# Nanobody designs against a Mesorhizobium DUF6894 protein

A phenylalanine is the only aromatic residue in this site on the target, a DUF6894 family protein from Mesorhizobium. It shares the surface with strand leucines, helical isoleucines and many charged side chains. All structures and binding effects here are inferred by computation, not observed.

Target sequence: MAHGTTSSPPNLGLESLTDSRNNMPRYFLDLYNGDGLTVDREGQVFDTRERLRREAIRILPDIVRDEILEGDRTAITVKVRDENGRQVFEASLVVSSGWCD

Starting nanobody: QVQLQESGGGLVQPGGSLRLSCAASGDSDPPLRVGWYRQSPGKQRELVATIYWPGYTFHVYSVKGRFTISRENAKNAWYLQMNSLKPEDTGVYYCHARGSDDEESWGQGTQVTVSS

Backbone model:
Amino acid sequence: MAHGTTSSPPNLGLESLTDSRNNMPRYFLDLYNGDGLTVDREGQVFDTRERLRREAIRILPDIVRDEILEGDRTAITVKVRDENGRQVFEASLVVSSGWCD
Amino acid sequence: QVQLQESGGGLVQPGGSLRLSCAASGDSDPPLRVGWYRQSPGKQRELVATIYWPGYTFHVYSVKGRFTISRENAKNAWYLQMNSLKPEDTGVYYCHARGSDDEESWGQGTQVTVSS
């Protein structure tokens, strides 16, 4: 009983256990671009799953817009991990091109 | 809205180095994409490097291997380390940020001059 399952700073006053923290989840987005992997070590806080989804997907076309596409196939994938290291979302952008005769 | 202020520009000889800084204030939401752009006299502003919220970076070919974009999220700051500078790197360098609401902000720019 006593306190919730969360730990607080060492505050032995008891009456200061009214801590209402903003429990906005932190997510980590790893990016796979060709042979490269960028690991997100800091993470970002998102208040909703929908905002997380939107920004995770949006990074794909942003990268394409900033880079020049090369070759006949380009695949960029984001994989989102929660604070427990569990993958909770994935999105890919694939560009394939070729001359048609 | 996020307000951006650049610093660290100056006059440097070819082969030298500079480190540009961009500090953000005013908005509590961190930007999701930050880029450095530069503008030479008589030319359009061009992208130099970007960093995205997961830490992914991109550098244009002309600066790859010489310039490095980085960030310090705790300070709401972004950096452009510029090494092996060339006269063609001369220009005004701007920091640009895009937030989650598609709000875009530009700094006022910092002059970089590479001259022997």
């Amino acid at each position: 009983m006593a306190h919730g399952t969360t730990s607080s700073p060492p505050n032995l006053g008891l009456e200061s256990l009214t801590d209402s923290r903003n429990n906005m989840p932190r997510y980590f987005l790893d990016l796979y671009n060709g042979d490269g992997l960028t690991v997100d070590r800091e993470g970002q806080v998102f208040d909703t799953r929908e905002r997380l989804r939107r920004e995770a997907i949006r990074i794909l076309p942003d990268i394409v817009r900033d880079e020049i596409l090369e070759g006949d196939r380009t695949a960029i994938t984001v994989k989102v991990r929660d604070e427990n290291g569990r993958q909770v979302f994935e999105a890919s952008l694939v560009v394939s091109s070729g001359w048609c005769d | 809205q996020v307000q951006l202020q650049e610093s660290g520009g100056g006059l440097v000889q070819p082969g030298g180095s500079l480190r540009l800084s961009c500090a953000a204030s005013g908005d509590s939401d961190p930007p999701l994409r930050v880029g450095w752009y530069r503008q030479s006299p008589g030319k359009q502003r061009e992208l130099v490097a970007t960093i995205y919220w997961p830490g992914y970076t991109f550098h244009v070919y002309s600066v790859k291997g010489r310039f490095t974009i980085s960030r310090e999220n705790a300070k709401n700051a972004w950096y452009l380390q510029m090494n092996s500078l060339k006269p063609e790197d001369t220009g005004v360098y701007y920091c640009h940020a895009r937030g989650s609401d598609d709000e875009e902000s530009w700094g006022q720019g910092t002059q970089v001059t590479v001259s022997s």

Numbering is sequential along each chain, with no antibody scheme. Edits are always in the binder, and the residues they contact belong to the target. Each design is built on and compared with the template, the best binder so far.

## 1. G55L/S100F

Binder G55 in CDR2 grazes target T38, and S100 in CDR3 grazes R51 and E55. With G55L/S100F in place, the binder is predicted to roughly match the template, which stays.

L55 adds little, while F100 packs against target Q44, F46 and E55. Binder W53 loses F46 and R71 loses its salt bridge to E42, so gains and losses may cancel.

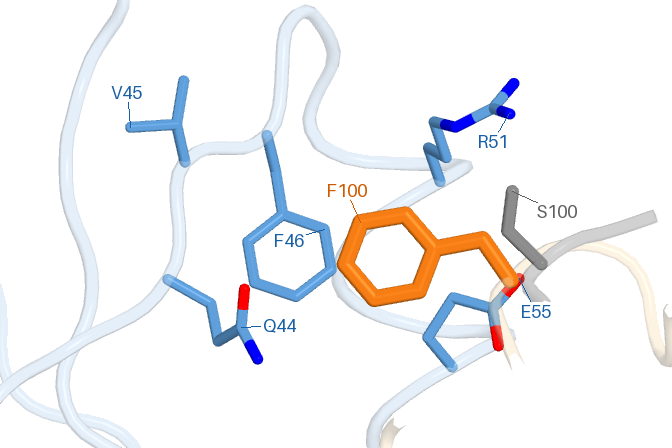
S100F, with the old side chain gray, the new one orange, and target Q44, V45, F46, R51 and E55 blue. Here and below, any dashes link polar atoms that lie close in one sampled model; the discussion ignores those that don't recur across predictions.

## 2. T50R/P54Y

In CDR2, T50 brushes target D66, and P54 rests on L29, D40 and I59. Binding-wise, the T50R/P54Y variant is predicted to be impaired.

Binder R50 pairs with D66 but sits near the positive R65. Y54 adds target L31, and binder F58 loses E67. Repulsion or crowding could be responsible.

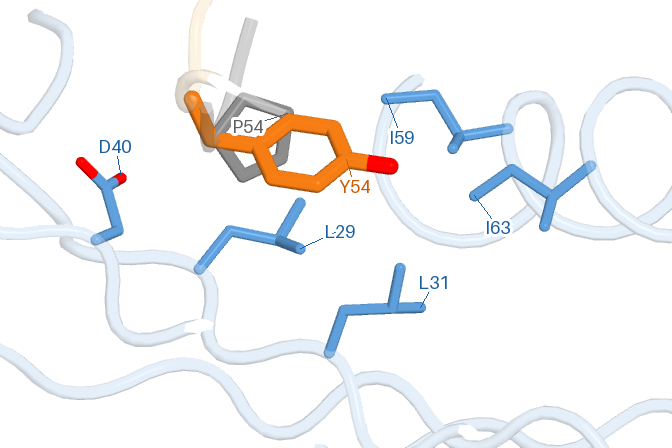
P54Y beside target L29, L31, D40, I59 and I63.

## 3. P30G/P31T

Both CDR1 prolines only skim target Q44. If P30G/P31T is engineered into the binder, the target is expected to find it an essentially unchanged partner.

G30 still skims Q44, and T31 makes no lasting contact. These positions appear peripheral, and the template stays.

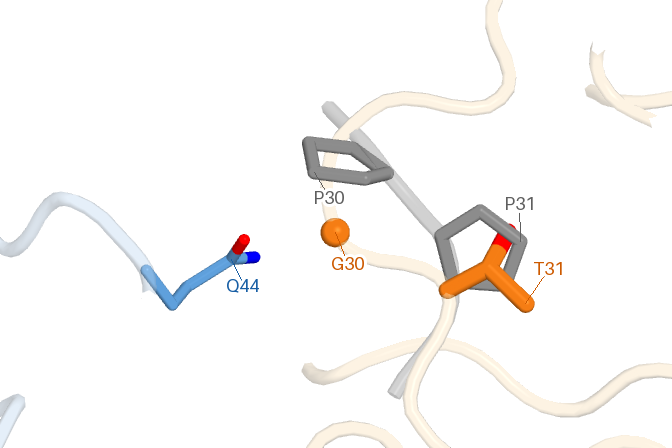
P30G/P31T near target Q44.

## 4. P54N

Binder P54 lies against target L29, D40 and I59. Were the binder to take on P54N, the predicted result would be improved binding.

N54 keeps the packing on L29 and D40 and hydrogen-bonds to the L29 backbone. A small amide can satisfy a strand's backbone where proline has no donor, which probably outweighs the lost I59 contact and the broken salt bridge from binder R71 to E42. This design becomes the template.

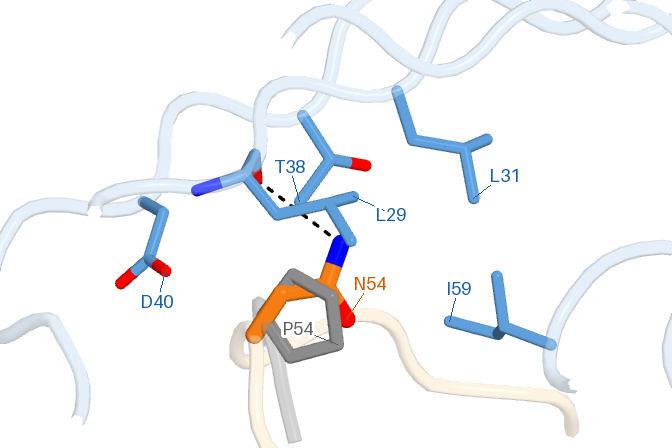
P54N among target L29, L31, T38, D40 and I59.

## 5. F58Y

Binder F58 in CDR2 covers target D66 and E67. The edit is F58Y, and predicted affinity holds about steady.

Y58 keeps D66 and hydrogen-bonds to its backbone, but gives up packing on E67. The hydroxyl seems to be an even trade and is not carried forward.

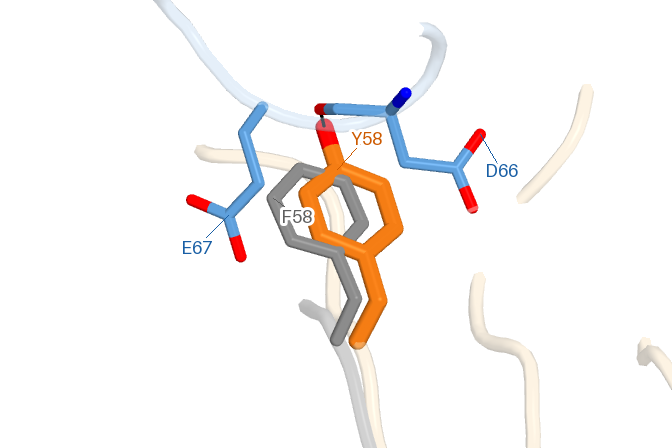
F58Y next to target D66 and E67.

## 6. D29N/Y56F

Binder D29 in CDR1 grazes target R51. Y56 in CDR2 packs on L31, T38 and I63 and hydrogen-bonds to N33 and E67. D29N/Y56F versus the template: predicted far worse.

The pose shifts, N29 has no stable partner, and F56 retains only L31 and T38. The missing hydroxyl is the likelier cause, since its hydrogen bonds may fix the ring in place, though neither edit is tested alone.

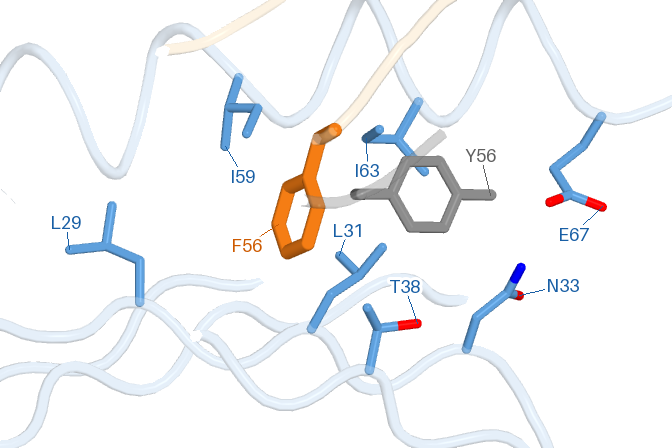
Y56F with target L29, L31, N33, T38, I59, I63 and E67.

## 7. D29Q/N54S/Y56L/F58R

Binder D29 is marginal, N54 bonds to the target L29 backbone, Y56 reaches from L31 to E67, and F58 covers D66 and E67. With D29Q/N54S/Y56L/F58R in place, the binder is predicted to fall far short of the template.

In a shifted pose, Q29 and S54 make only faint contacts, L56 packs on L31 and I63, and binder R58 pairs with E67. That salt bridge apparently cannot replace the hydrogen bonds lost at 54 and 56.

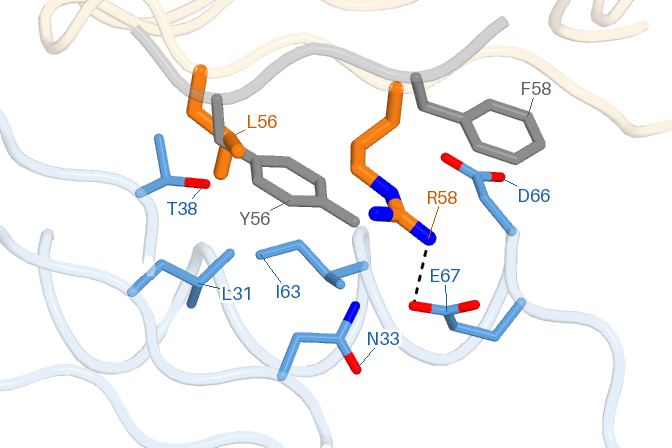
Y56L/F58R with target L31, N33, T38, I63, D66 and E67.

## 8. R98L/S100F

In CDR3, R98 forms a salt bridge with target D62 while lying against the like-charged R58, and S100 hydrogen-bonds to R51. The R98L/S100F variant is predicted to bind far more weakly.

L98 hardly reaches target R58. F100 packs on Q44, F46 and E55, and its backbone bonds to R51. Binder R33 picks up D62, but L32 leaves E55 for I59, W53 loses F46, and N54 loses packing on L29. The contacts do not clearly explain so large a drop.

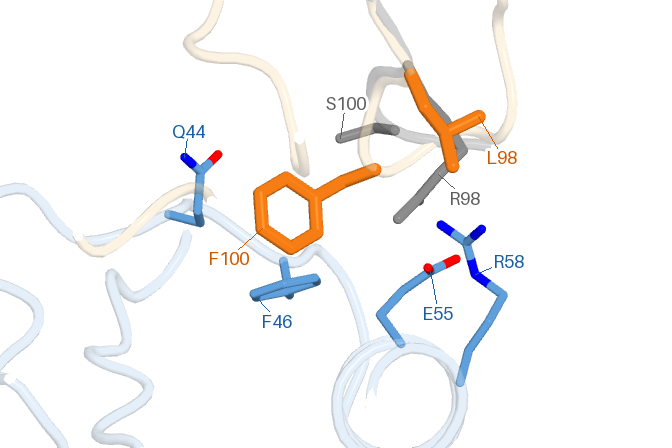
R98L/S100F with target Q44, F46, E55 and R58, the old binder overlaid on the new pose.

## 9. Y52I

Binder Y52 in CDR2 lies across target I59, D62 and I63. If Y52I is introduced, the target is expected to find the binder a looser partner.

I52 keeps both isoleucines but loses D62. This helix face mixes hydrophobic and acidic groups, and a long ring with a polar tip probably covers it better than a short branched chain.

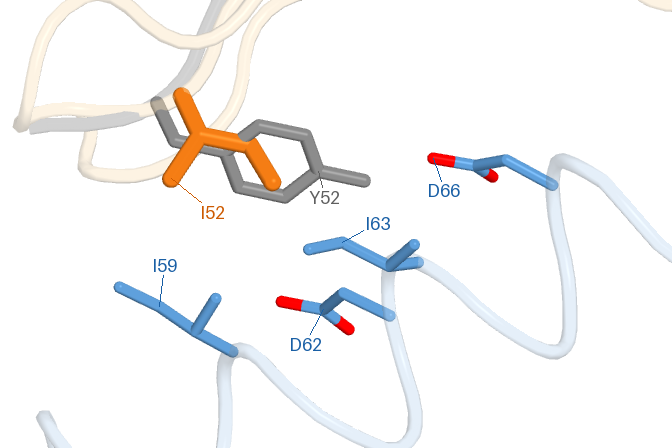
Y52I against target I59, D62, I63 and D66.

## 10. Y52K/W53Y

Binder Y52 spans target I59, D62 and I63, while W53 packs on L29, Q44 and F46. Were the binder to adopt Y52K/W53Y, a loss of binding would be predicted.

K52 gains a salt bridge to D66 but leaves I59. Y53 bonds to the E55 backbone but leaves F46. The new polar contacts may not repay the lost hydrophobic packing.

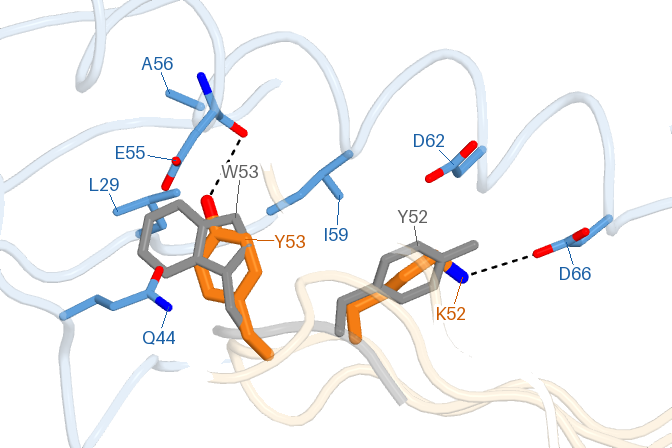
Y52K/W53Y with target L29, Q44, E55, A56, I59, D62 and D66.

## 11. L32W/R98L

Binder L32 in CDR1 packs on target E55, and R98 sits between an attractive D62 and a repulsive R58. Through L32W/R98L, predicted affinity rises.

W32 hydrogen-bonds to E55 and spreads over target R58, I59 and D62, while L98 stays marginal. Binder R33 and Y52 both gain polar contacts to D62. Since R98L also appears in the much weaker design 8, the indole plausibly makes the difference by covering helix that R98 vacates, although L32W is not tested alone. Both edits enter the template.

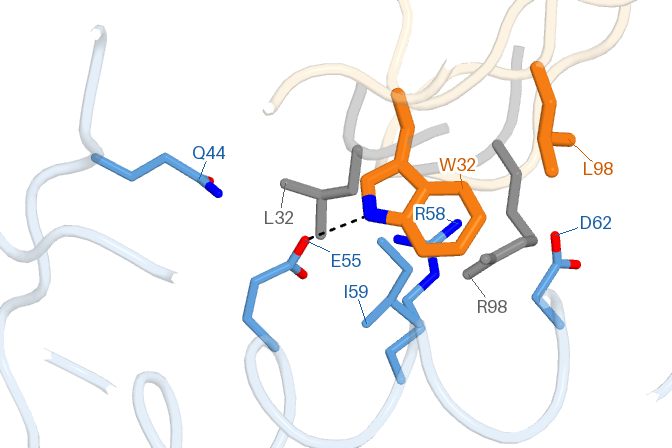
L32W/R98L with target Q44, E55, R58, I59 and D62.

## 12. F58N

Binder F58 now packs on target D66, E67 and E70. F58N against the template: computed to be far worse.

N58 holds only D66. Binder L47 also loses D66, Y56 loses packing on N33, and Y61 loses its backbone bond to E70. Despite the acidic surroundings, this position seems to need nonpolar bulk, perhaps partly to support its neighbors.

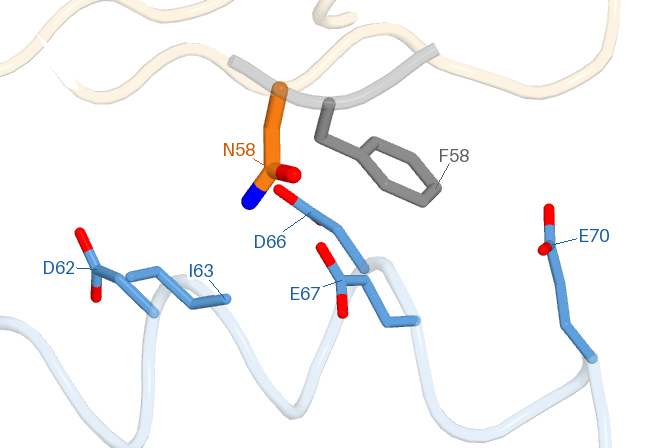
F58N near target D62, I63, D66, E67 and E70.

## 13. Y52H/G55L/F58Y/D102I

Binder Y52 packs on the helix and bonds to target D62, G55 grazes T38, F58 covers D66, E67 and E70, and D102 in CDR3 pairs with target R58. With Y52H/G55L/F58Y/D102I in place, the binder is predicted to underperform the template by a wide margin.

The pose moves. H52 keeps I59 and the D62 bond but loses I63, L55 has no steady partner, Y58 slides onto D62 and R65, and I102 packs on R51. Binder W32 leaves I59 and D62. G55L and F58Y appear in earlier neutral designs, so suspicion falls on the smaller ring at 52 and the lost salt bridge.

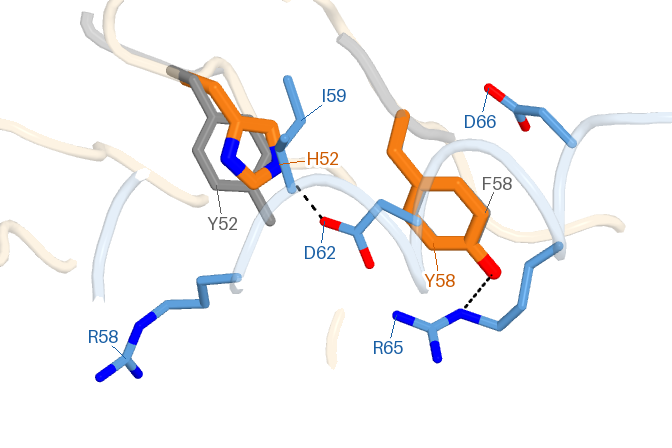
Y52H/F58Y with target R58, I59, D62, R65 and D66, the old binder overlaid on the new pose.

## 14. N54K/F58K

Binder N54 bonds to the target L29 backbone and packs on D40, and F58 lies over the acidic end of the helix. In binding terms, N54K/F58K is predicted to be severely impaired.

No reliable pose emerges, so the lysines' contacts are unknown. Nearby acids are apparently not enough to favor positive charge over an amide and a nonpolar ring.

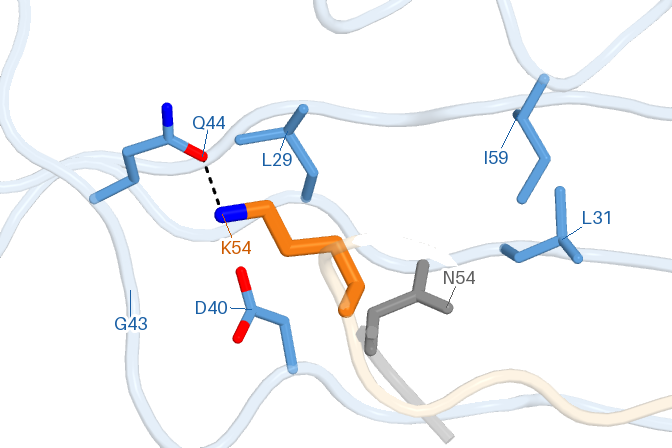
N54K with target L29, L31, D40, G43, Q44 and I59.

## 15. Y52V/L98P

Binder Y52 engages target I59, D62 and I63, while L98 only brushes R58. If Y52V/L98P is built in, the target is expected to find the binder a far looser partner.

The complex cannot be modelled with confidence. Valine is probably too short to span the helix, and proline may distort the base of CDR3.

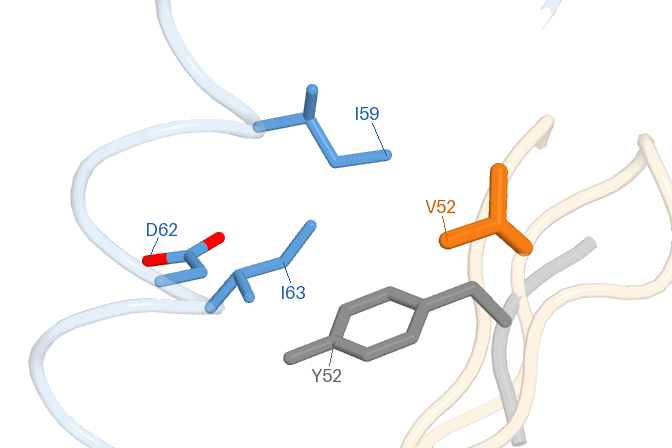
Y52V with target I59, D62 and I63.

## 16. R33Q/D102P

Binder R33 in CDR1 pairs with target D62, close to the like-charged R65, and D102 pairs with target R58. Were the binder to carry R33Q/D102P, the predicted result would be a large loss of binding.

Neither new residue holds a contact. The pose shifts, and binder W32 slips off R58 and D62. The salt bridges may together keep the binder aligned along the helix.

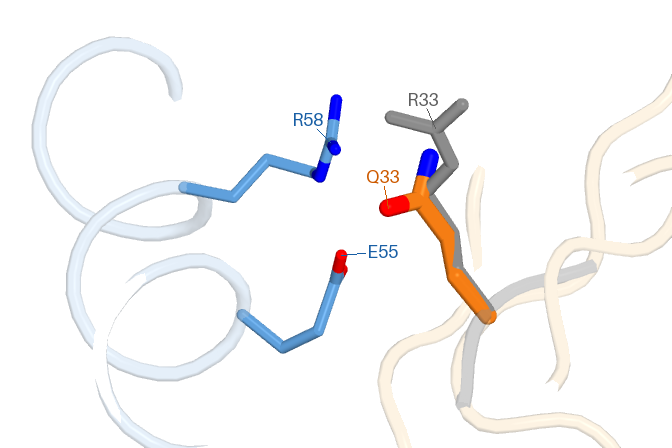
R33Q with target E55 and R58, the old binder overlaid on the new pose.

## 17. Y56M/L98A

Binder Y56 packs on target L31, N33, T38 and I63 and bonds to N33 and E67, while L98 grazes R58. The binder is modified by Y56M/L98A, and its predicted affinity falls sharply.

It adopts a different pose, with M56 touching only L31 and A98 holding no steady contact. As in designs 6 and 7, losing the tyrosine probably removes an anchor, though a companion edit again clouds the attribution.

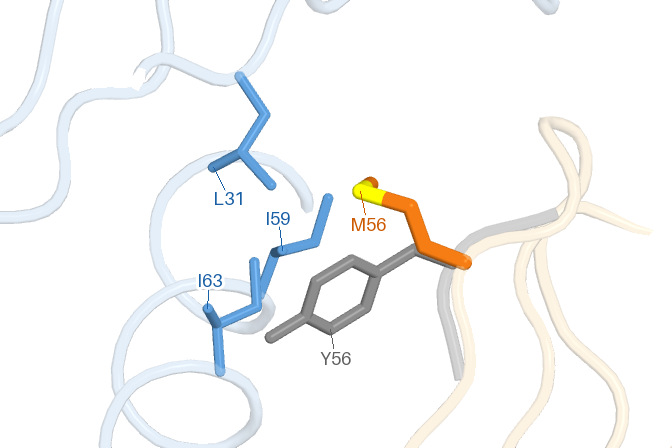
Y56M with target L31, I59 and I63, the old binder overlaid on the new pose.

## 18. D29S/W53F/F58L/S100F

Binder D29 has no stable partner, W53 packs on target L29, D40 and Q44, F58 covers D66, E67 and E70, and the S100 backbone bonds to target R58. D29S/W53F/F58L/S100F versus the template: predicted better.

S29 remains unengaged. F53 packs on L29 and F46, and L58 on I63 and D66. F100 covers Q44, F46 and E55, with a backbone bond to R51. In designs 1 and 8, F100 arrives as W53 loses F46, whereas here both rings reach it. The smaller ring at 53 may let them share the site, but no edit is isolated. All four are kept.

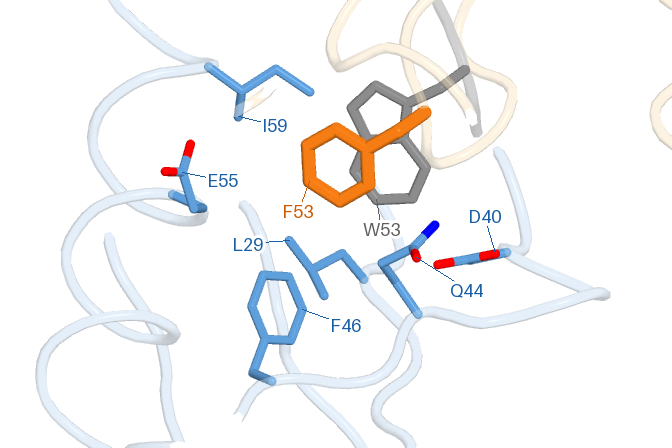
W53F with target L29, D40, Q44, F46, E55 and I59.

## The resulting binder

Design 18 is the best overall, carrying D29S/L32W/W53F/P54N/F58L/R98L/S100F. It is predicted to bind far better than the start, with a confidently modelled interface.

Final sequence: QVQLQESGGGLVQPGGSLRLSCAASGDSSPPWRVGWYRQSPGKQRELVATIYFNGYTLHVYSVKGRFTISRENAKNAWYLQMNSLKPEDTGVYYCHALGFDDEESWGQGTQVTVSS

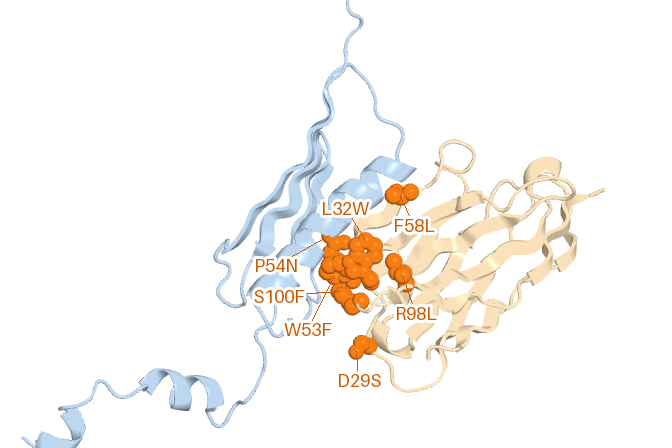
The final complex, target pale blue and binder pale orange, with side chains that differ from the start as orange spheres.

## What this target wants

Along the target helix, the predictions favor large aromatics with polar groups: binder W32 over E55, R58, I59 and D62, and Y52 over I59, D62 and I63. Binder R33 and D102 supply salt bridges to target D62 and R58. Binder position 58 suits a sizable, largely nonpolar side chain against D66.

At the target strands, the predictions favor binder N54 for its bond to the L29 backbone and Y56 for packing on L31 and T38 while bonding to N33. Phenylalanines at binder 53 and 100 fit as a pair around target F46. Binder positions 29 to 31 and 55 contribute little direct contact.

The predictions disfavor shrinking Y52, replacing Y56, putting asparagine at 58 or removing the salt bridges. Every design that adds lysine or arginine to CDR2 is also predicted to bind more weakly, always with other edits present. Acidic as this surface is, it appears to reward close packing and well-placed hydrogen bonds more than extra positive charge.